Researcher: The chemical problem here is mixed character. The site crowds lysines and arginines around a few greasy side chains, with an occasional acid among them. A binder has to answer the positive charge and still cover the grease. The target is a bacterial type II toxin-antitoxin system toxin of the RelE/ParE family, and the starting binder is an antibody Fv.
Target sequence: MHFTFSESASRDVKKLPKNIQKRLRTKLRHCQSAAEPLSFGKRLSKHQVATHRFRVGAYRLLVKQTGQELRILRVRHRKDVYKT
Starting VH and VL: VH: QVQLVQSGAEVKKPGSSVKVSCKASGGKISNSAVSWVRQAPGQGLEWMGWILVYFELANYAQKFQGRVIITADESSNTAYMELNSLKSEDTAVYYCAKAKNKNPGGIPFYPNQGLEIWGQGTMVTVSS VL: DIVLTQTPLSLPVSLGDQASISCRSSQSLLDDDGNTYLHWYLQKPGQSPKLLIYKLSNRASGVPDRFSGSGSGTDFTLKISRVEAEDLGVYFCSQTKQSFPLTFGAGTKLELK

The two are predicted to dock like this:
């Protein structure tokens, strides 16, 4: 399985502190190399678009799985969830 | 504006390896997903893989998994594609390509706007 | 994988003709963001591919307005209103709805009768 980024997620990542970007890189490389990459996230059964949620510290990754592609839709701080 | 310049043509024997370079100018390669696409003589285009340069995340088409290594070096502003265990059917022109960054505030990790910037191509000939 | 089927494989024309090239995808290229991730390239002999149309109908920089793209979720058309000599070559459709893998059609050769 392979991670990709939406345009919105790419903009979200640019706004992150560099240390968080590095943690994201480390996490994604680890998950992508694992035998079961989805085990690092939680399945979302009631979301309209996202299928899974991953965590990097206080940040959440909304992910849509399509076959072998894990597309990151958004990267948001836990506190910003209500600010949309 | 970004330009991609590739290394020169190569003639290789079966079983050997080739490493093609793709140097960017006019912008940083780290802001990019760099794709590698090949074209056998008289044939169509075949995507081999790409690298999210900032994340050092390489993704390979299943056909090339285990034979291809895509890397990048931010300090030299250069991406690389290495293809191992060469066969005669690997004779092709190899291109690097990327999307144009149309959002000054965004990082284009993903070529969802098509591949607008192409290298000139590198002919790799595999013959015994 | 998303399969792209182009028709015709060869399209003989006279200069000044209108030309149409079809691309059909095995899956919808309409994404949840409202964009359709279908692109068109022209490759002239001895040259790298050149992006003509991105995301269904948007012309890339420097592409003349005689080129237009249209279609729906699975059926797409590239039209050239008046073919010029510089338009001869091979046209490829491509999709980026699924980034893994990116796929291309087999190509349509636009050539003189």
């Amino acid at each position: 399985m392979h991670f990709t980024f939406s345009e919105s997620a790419s903009r979200d990542v640019k706004k992150l502190p560099k240390n968080i970007q590095k943690r994201l890189r480390t996490k994604l490389r680890h998950c992508q190399s694992a035998a079961e990459p989805l085990s690092f996230g939680k399945r979302l059964s009631k979301h309209q678009v996202a299928t899974h949620r991953f965590r990097v510290g206080a940040y959440r990754l909304l992910v849509k799985q399509t076959g072998q592609e894990l597309r990151i839709l958004r990267v948001r701080h836990r506190k910003d969830v209500y600010k949309t | 504006q970004v330009q991609l310049v590739q290394s020169g043509a190569e003639v290789k024997k079966p079983g050997s390896s080739v490493k093609v370079s793709c140097k960017a100018s006019g912008g940083k390669i780290s802001n990019s997903a760099v794709s590698w696409v090949r074209q056998a003589p008289g044939q169509g285009l075949e995507w081999m893989g790409w690298i999210l340069v900032y994340f050092e995340l390489a993704n390979y088409a299943q056909k090339f998994q285990g034979r291809v290594i895509i890397t990048a070096d931010e300090s030299s502003n250069t991406a690389y594609m290495e293809l191992n265990s060469l066969k005669s059917e690997d004779t092709a022109v190899y291109y690097c390509a990327k999307a144009k960054n149309k959002n000054p505030g965004g990082i284009p990790f993903y070529p969802n706007q098509g591949l607008e910037i192409w290298g000139q191509g590198t002919m790799v000939t595999v013959s015994s | 994988d998303i399969v792209l089927t182009q028709t015709p494989l060869s399209l003989p024309v006279s200069l000044g003709d209108q030309a149409s090239i079809s691309c059909r995808s095995s899956q919808s290229l309409l994404d949840d963001d409202g964009n359709t991730y279908l692109h068109w390239y022209l490759q002239k002999p001895g040259q790298s591919p050149k992006l003509l149309i991105y995301k269904l109908s948007n012309r890339a920089s420097g592409v003349p307005d005689r080129f237009s793209g249209s279609g729906s979720g699975t059926d797409f058309t590239l039209k050239i209103s008046r073919v010029e000599a510089e338009d001869l070559g091979v046209y490829f459709c491509s999709q980026t709805k699924q980034s893994f893998p990116l796929t291309f059609g087999a190509g349509t050769k636009l050539e003189l009768k």

Modeller: Numbering runs straight along each chain. Nothing here has been measured in a lab: the structures are computed, and each effect on binding is called from a structure prediction model's own confidence in the interface.

In the starting model, VH Phe55 in CDR-H2 covers target Phe5, Leu24 and Arg25, while VH Phe109 in CDR-H3 covers Phe5, Ser10 and Val13. VH Glu56 pairs with target Arg25, VL Asp31 with Arg71, and VL Lys55 with Glu7.

Researcher: What happens to binding if we go with VH Phe55→Ile + VH Pro104→Trp + VH Asn112→Thr?

Modeller: It is predicted to get much weaker, so the starting design stays the incumbent. Before, Phe55 packs on target Phe5, Leu24 and Arg25, Pro104 makes a backbone hydrogen bond to Lys14, and Asn112 hydrogen-bonds to Glu7. The model finds no arrangement of the variant it trusts, so there are no new contacts to read. Losing an aromatic ring at 55 may contribute, but the three mutations can't be separated.

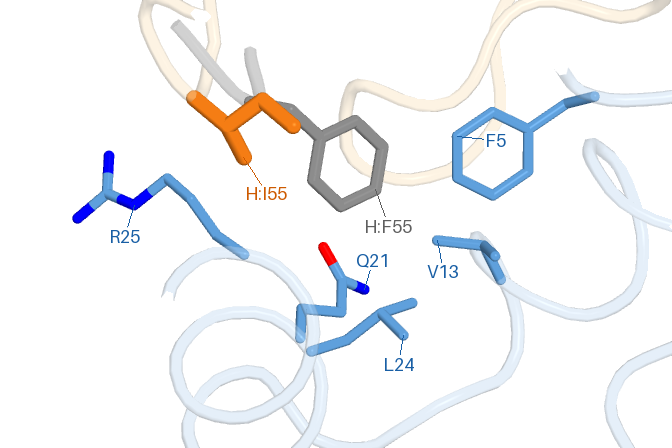
VH Phe55→Ile, with the variant laid onto the earlier design's pose: old side chain gray, new one orange, and target Phe5, Val13, Gln21, Leu24 and Arg25 blue. Only one of the repeated predictions is pictured each time, with dashes for its possible hydrogen bonds; the text counts only contacts that most of the models share.

Researcher: I'm planning to introduce VH Ile107→Ser + VH Pro108→Ser in CDR-H3, + VL Leu56→Ala in CDR-L2. What happens to binding?

Modeller: Binding is predicted to increase, and this triple becomes the incumbent. Ile107 packs on target Lys14 and makes a backbone hydrogen bond to Ser10; Ser107 packs on both residues. Positions 108 and VL 56 have no steady contact before or after. VH Asn31 gains a hydrogen bond to Lys14, while VH Gln113 loses one to Glu7. A small polar residue plausibly suits the ground beside Ser10 and Lys14, though the gain belongs to the trio.

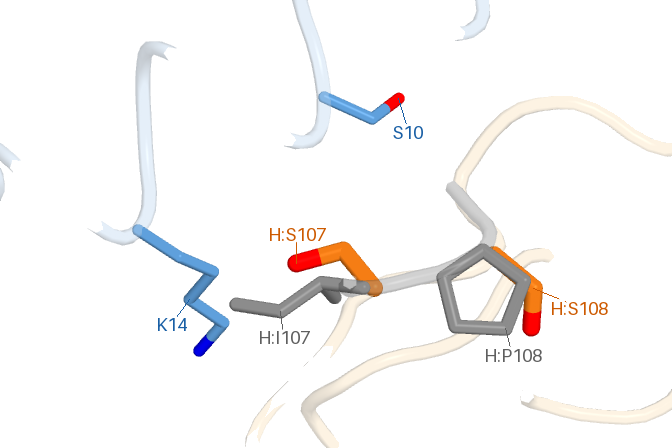
VH Ile107→Ser and Pro108→Ser, with target Ser10 and Lys14.

Researcher: Is binding to the target enhanced by the VH Tyr54→Phe + VH Glu56→Gly + VH Ser107→Ile variant?

Modeller: No, it is predicted to be essentially unaltered, and the incumbent stays. Phe54 still packs on target Gln21 and Arg25, but the backbone hydrogen bond to Arg25 goes. Glu56 had a salt bridge with Arg29; Gly56 hardly meets it. Ile107 keeps the contacts of Ser107, and VH Phe55 gains a backbone hydrogen bond to Arg29. Gains and losses may be cancelling, but this step can't say which mutation does what.

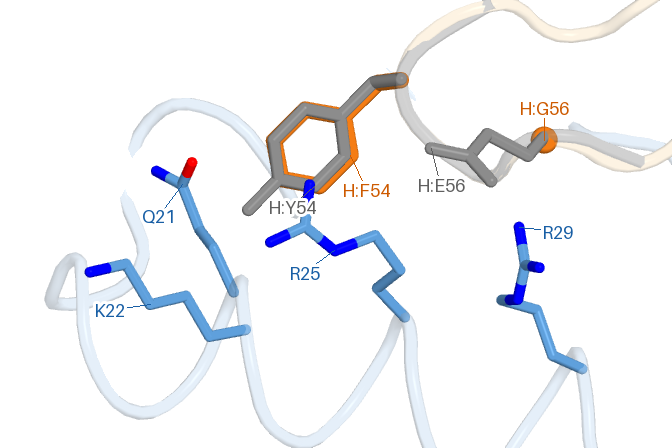
VH Tyr54→Phe and Glu56→Gly, with target Gln21, Lys22, Arg25 and Arg29.

Researcher: Is VH Tyr54→Phe, on its own, expected to be affinity-enhancing or affinity-reducing?

Modeller: Expected to be enhancing, and it becomes the incumbent. This CDR-H2 residue packs on target Gln21 and Arg25 and makes a backbone hydrogen bond to Arg25, both before and after. The listed contacts therefore don't explain the gain. One possibility is that the tyrosine hydroxyl had no partner here, so that shedding it costs nothing.

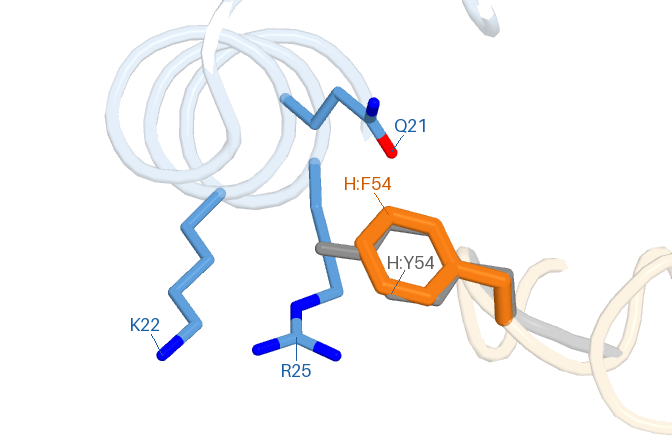
VH Tyr54→Phe, with target Gln21, Lys22 and Arg25.

Researcher: If VH Tyr110→Trp + VL Lys55→Tyr + VL Gln98→Ile were made, would binding to the target suffer?

Modeller: Yes, binding is predicted to suffer, and the incumbent stays. Tyr110, in CDR-H3, packs on target Phe5, Ser6 and Glu7 and hydrogen-bonds to Arg71; Trp110 packs only on Thr4 and Phe5. VL Lys55 trades its salt bridge with Glu7 for a tyrosine hydrogen bond. VL 98 sits at the margin either way. Losing a charge pair probably hurts, but no single mutation can be blamed.

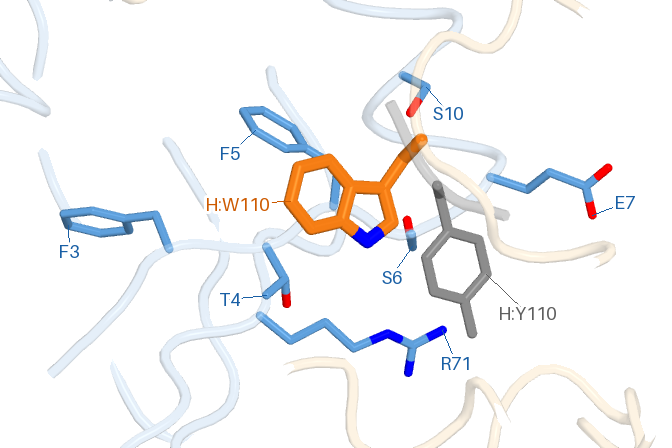
VH Tyr110→Trp, with target Phe3, Thr4, Phe5, Ser6, Glu7, Ser10 and Arg71.

Researcher: In which direction does VH Asn31→Trp + VH Leu52→Met + VH Phe55→Val push binding?

Modeller: Downward, by prediction, so the incumbent stays. Asn31, in CDR-H1, hydrogen-bonds to target Lys14; Trp31 instead spreads over Val13, Lys14 and Gln21. Position 52 packs on Phe5 either way. Phe55 covers Phe5, Leu24, Arg25 and Leu28, whereas Val55 keeps only Phe5. The smaller side chain at 55 is a likely contributor, not a proven one.

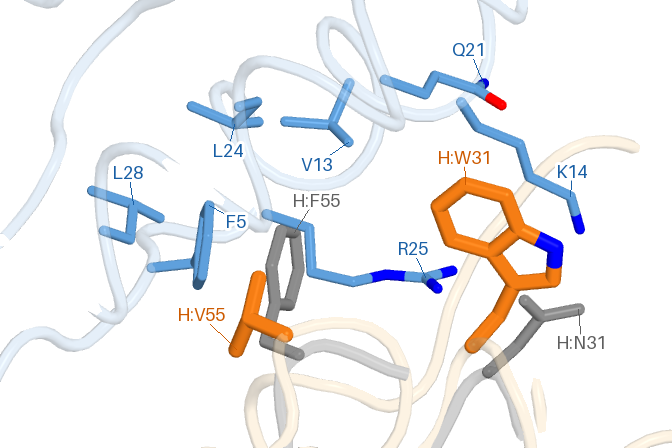
VH Phe55→Val and Asn31→Trp, with target Phe5, Val13, Lys14, Gln21, Leu24, Arg25 and Leu28.

Researcher: What happens to binding if we go with VH Pro104→Asp?

Modeller: It is predicted to improve, and the variant becomes the incumbent. In the previous model Pro104, in CDR-H3, has no steady partner. Asp104 packs on target Arg11 and forms a salt bridge with it. Nearby, VH Gly105 and Phe109 gain backbone hydrogen bonds to Ser10, and Ser108 now packs on Lys14. An acid facing an arginine is the natural explanation.

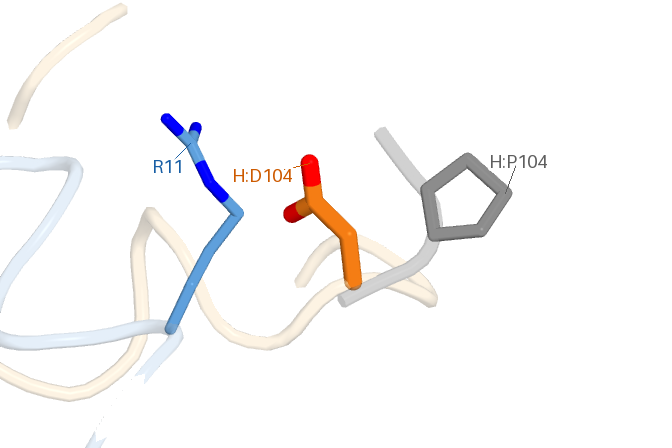
VH Pro104→Asp, with target Arg11.

Researcher: I'm planning to introduce VL Ser99→Ala in CDR-L3. What happens to binding?

Modeller: Binding is predicted to stay put, and so does the incumbent. Ser99 packs on target Thr4; Ala99 only grazes Thr4 and Glu69. VH Tyr110 and VL Phe100 pick up packing on Thr4, while VH Gly105 and Phe109 lose their backbone hydrogen bonds to Ser10. The serine hydroxyl seems to matter little here.

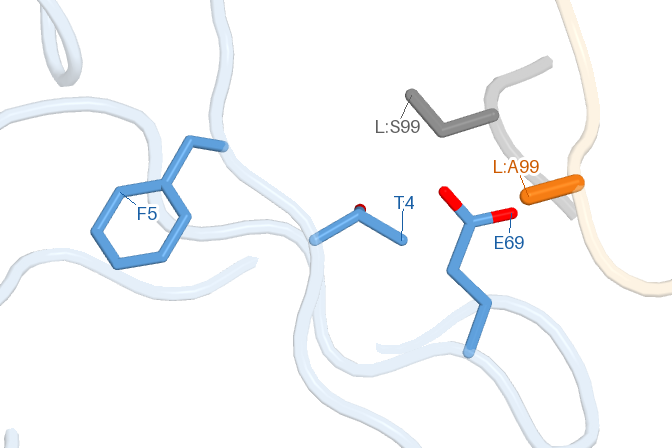
VL Ser99→Ala, with target Thr4, Phe5 and Glu69.

Researcher: Is binding to the target enhanced by the VH Ser108→Asn + VL Asp33→Glu + VL Phe100→Ser variant?

Modeller: No, it is predicted to be diminished, and the incumbent stays. Ser108 packs on target Lys14; Asn108 has no steady contact. VL Asp33 lies near Glu7, a like charge, and Glu33 only skims Ser6 and Ser8. VL Phe100 packs on His2, which Ser100 scarcely reaches. The Asp104 salt bridge with Arg11 also disappears, a plausible cost, though its cause can't be pinned on one mutation.

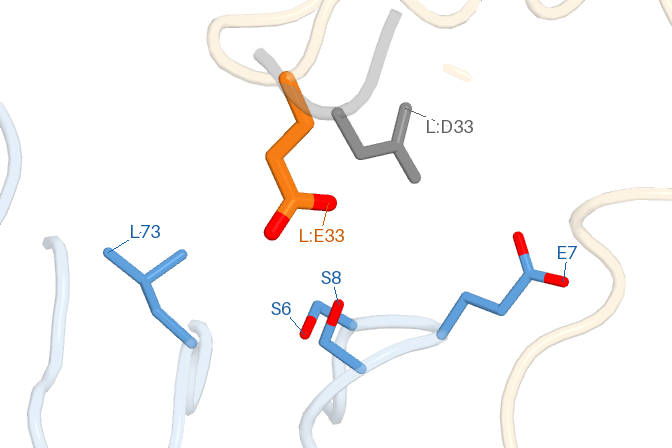
VL Asp33→Glu, with target Ser6, Glu7, Ser8 and Leu73.

Researcher: Is VH Phe109→Tyr expected to be affinity-enhancing or affinity-reducing?

Modeller: Expected to be neither, so the incumbent stays. Both side chains pack on target Phe5, Ser10 and Val13, and the backbone hydrogen bond to Ser10 survives. Only the packing on Lys14 drops out. The aromatic ring is probably what counts, with the added hydroxyl tolerated.

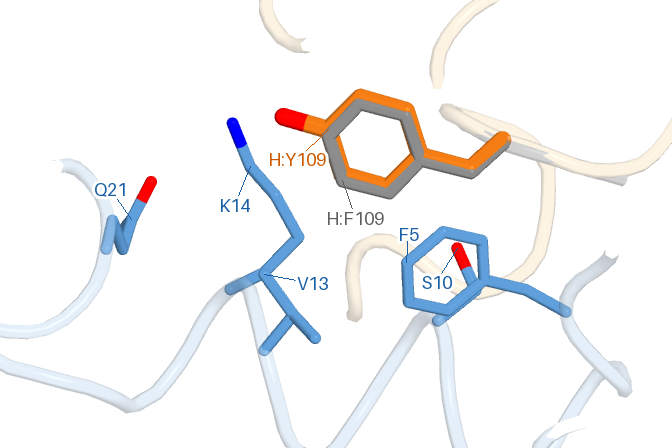
VH Phe109→Tyr, with target Phe5, Ser10, Val13, Lys14 and Gln21.

Researcher: If VH Asn31→Asp were made, would binding to the target suffer?

Modeller: No, it is predicted to hold steady, and the incumbent stays. Asn31 hydrogen-bonds to target Lys14; Asp31 makes a salt bridge with the same lysine. Either polar side chain appears to satisfy it, with no visible bonus for the full charge.

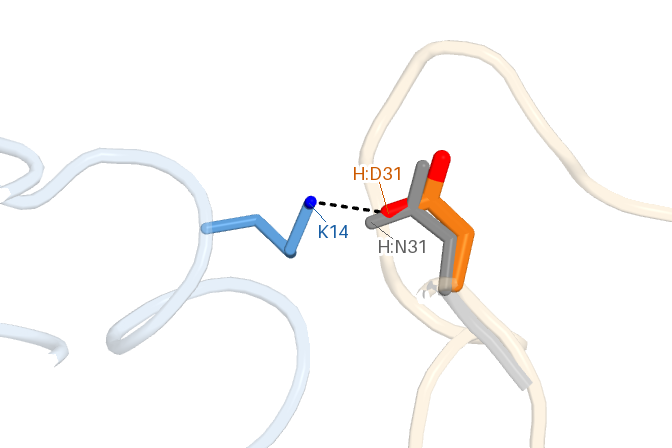
VH Asn31→Asp, with target Lys14.

Researcher: In which direction does VH Lys28→Thr push binding?

Modeller: Nowhere; it is predicted to stay put, and the incumbent stands. This CDR-H1 position has no steady target contact with either residue, which fits the flat result.

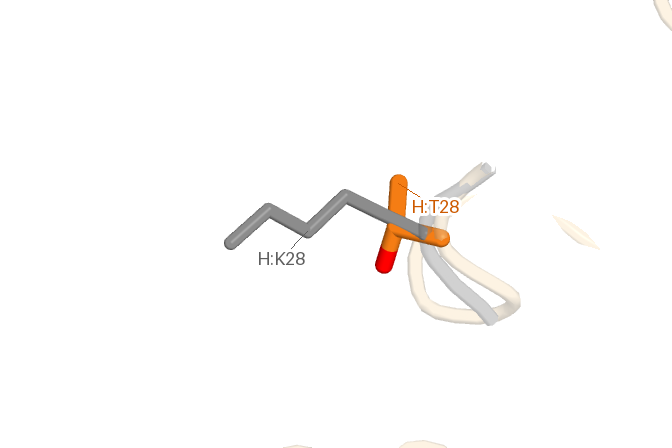
VH Lys28→Thr, with no target residue close enough to be drawn.

Researcher: What happens to binding if we go with VH Gly106→Tyr?

Modeller: It is predicted to get weaker, so the incumbent stays. Gly106, in CDR-H3, merely brushes target Glu7, Ser10 and Arg11. Tyr106 packs on Ser10 and Lys14, yet Gly105 loses its backbone hydrogen bond to Ser10, and Ser108 and Phe109 lose their packing on Lys14. The bulky ring probably displaces more than it adds.

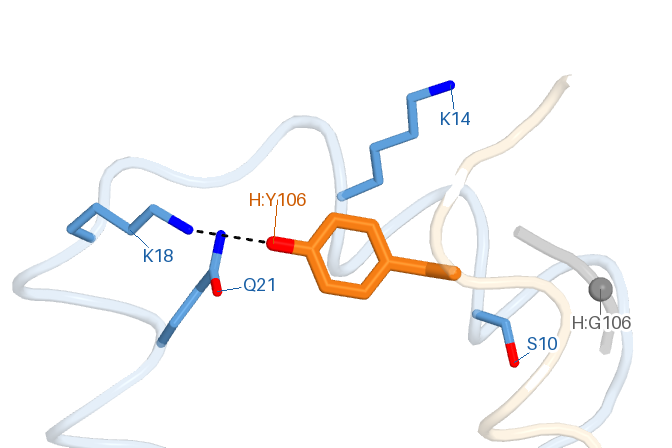
VH Gly106→Tyr, with the old binder laid onto the new pose and target Ser10, Lys14, Lys18 and Gln21.

Researcher: I'm planning to introduce VH Phe55→Tyr. What happens to binding?

Modeller: Binding is predicted to decrease, and the incumbent stays. Both rings pack on target Phe5, Leu24, Arg25 and Leu28, so the direct contacts look unchanged. Elsewhere, Asn31 loses its hydrogen bond to Lys14 and Ser108 its packing there. A hydroxyl may simply be unwelcome in this greasy spot.

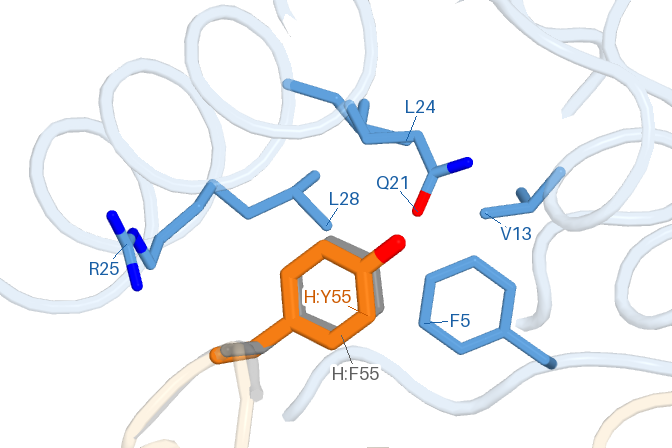
VH Phe55→Tyr, with target Phe5, Val13, Gln21, Leu24, Arg25 and Leu28.

Researcher: Is binding to the target enhanced by the VH Leu57→Gln variant?

Modeller: No, it is predicted to be diminished, and the incumbent stays. Leu57, in CDR-H2, packs on target Arg29 and Gln32. Gln57 hydrogen-bonds to Gln32 and to the backbone of Phe3, but the packing on Arg29 goes, from Glu56 as well. Here the new hydrogen bonds seem not to repay the lost nonpolar cover.

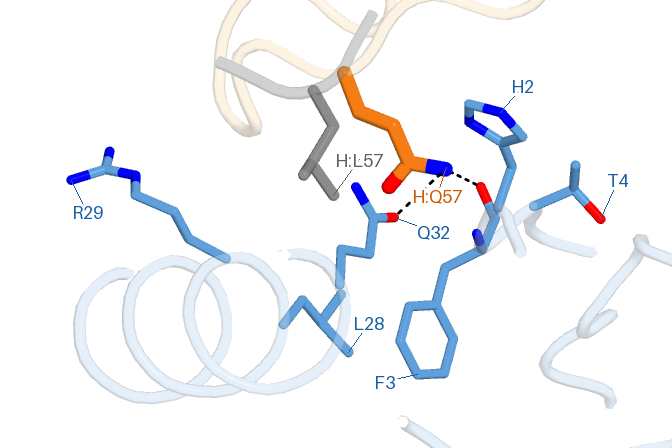
VH Leu57→Gln, with target His2, Phe3, Thr4, Leu28, Arg29 and Gln32.

Researcher: Which design stands at the end, and what does it carry?

Modeller: The one with VH Tyr54→Phe, Pro104→Asp, Ile107→Ser and Pro108→Ser, plus VL Leu56→Ala. It is predicted to bind far better than the start.
Final VH and VL: VH: QVQLVQSGAEVKKPGSSVKVSCKASGGKISNSAVSWVRQAPGQGLEWMGWILVFFELANYAQKFQGRVIITADESSNTAYMELNSLKSEDTAVYYCAKAKNKNDGGSSFYPNQGLEIWGQGTMVTVSS VL: DIVLTQTPLSLPVSLGDQASISCRSSQSLLDDDGNTYLHWYLQKPGQSPKLLIYKASNRASGVPDRFSGSGSGTDFTLKISRVEAEDLGVYFCSQTKQSFPLTFGAGTKLELK

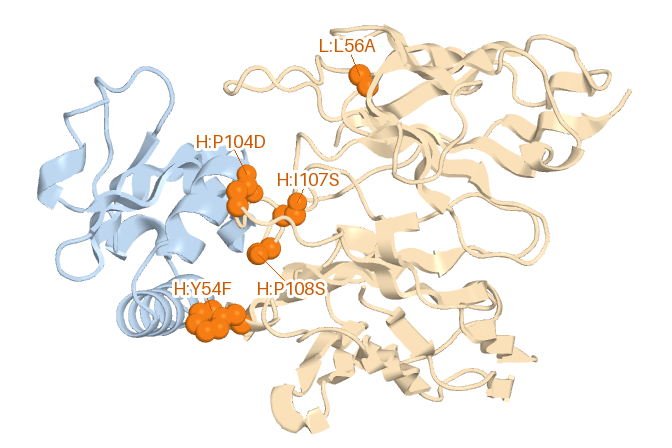
The whole final complex, target pale blue and binder pale orange, with the side chains that differ from the start as orange spheres.

Researcher: So what does this target want from a binder?

Modeller: The predictions favor a greasy CDR-H2 with charge placed around it. VH 55 wants phenylalanine: tyrosine alone weakens binding, and isoleucine and valine appear only in weaker combinations. VH 54 also prefers phenylalanine to tyrosine, and VH 57 prefers leucine to glutamine.

In CDR-H3, an acid at 104 answers target Arg11. Glycine at 106 should not give way to tyrosine, while 109 accepts phenylalanine or tyrosine. Serines at 107 and 108 arrived in a favorable trio, so their separate worth is open.

At VH 31, asparagine and aspartate serve Lys14 equally well. VL Lys55 opposite Glu7 and VL Asp31 opposite Arg71 look sensible to keep, though neither has been tested alone. VH 28 and VL 99 tolerate the changes tried.

What to avoid is polarity where CDR-H2 covers grease, bulk at VH 106, and the assumption that an extra contact always means tighter predicted binding.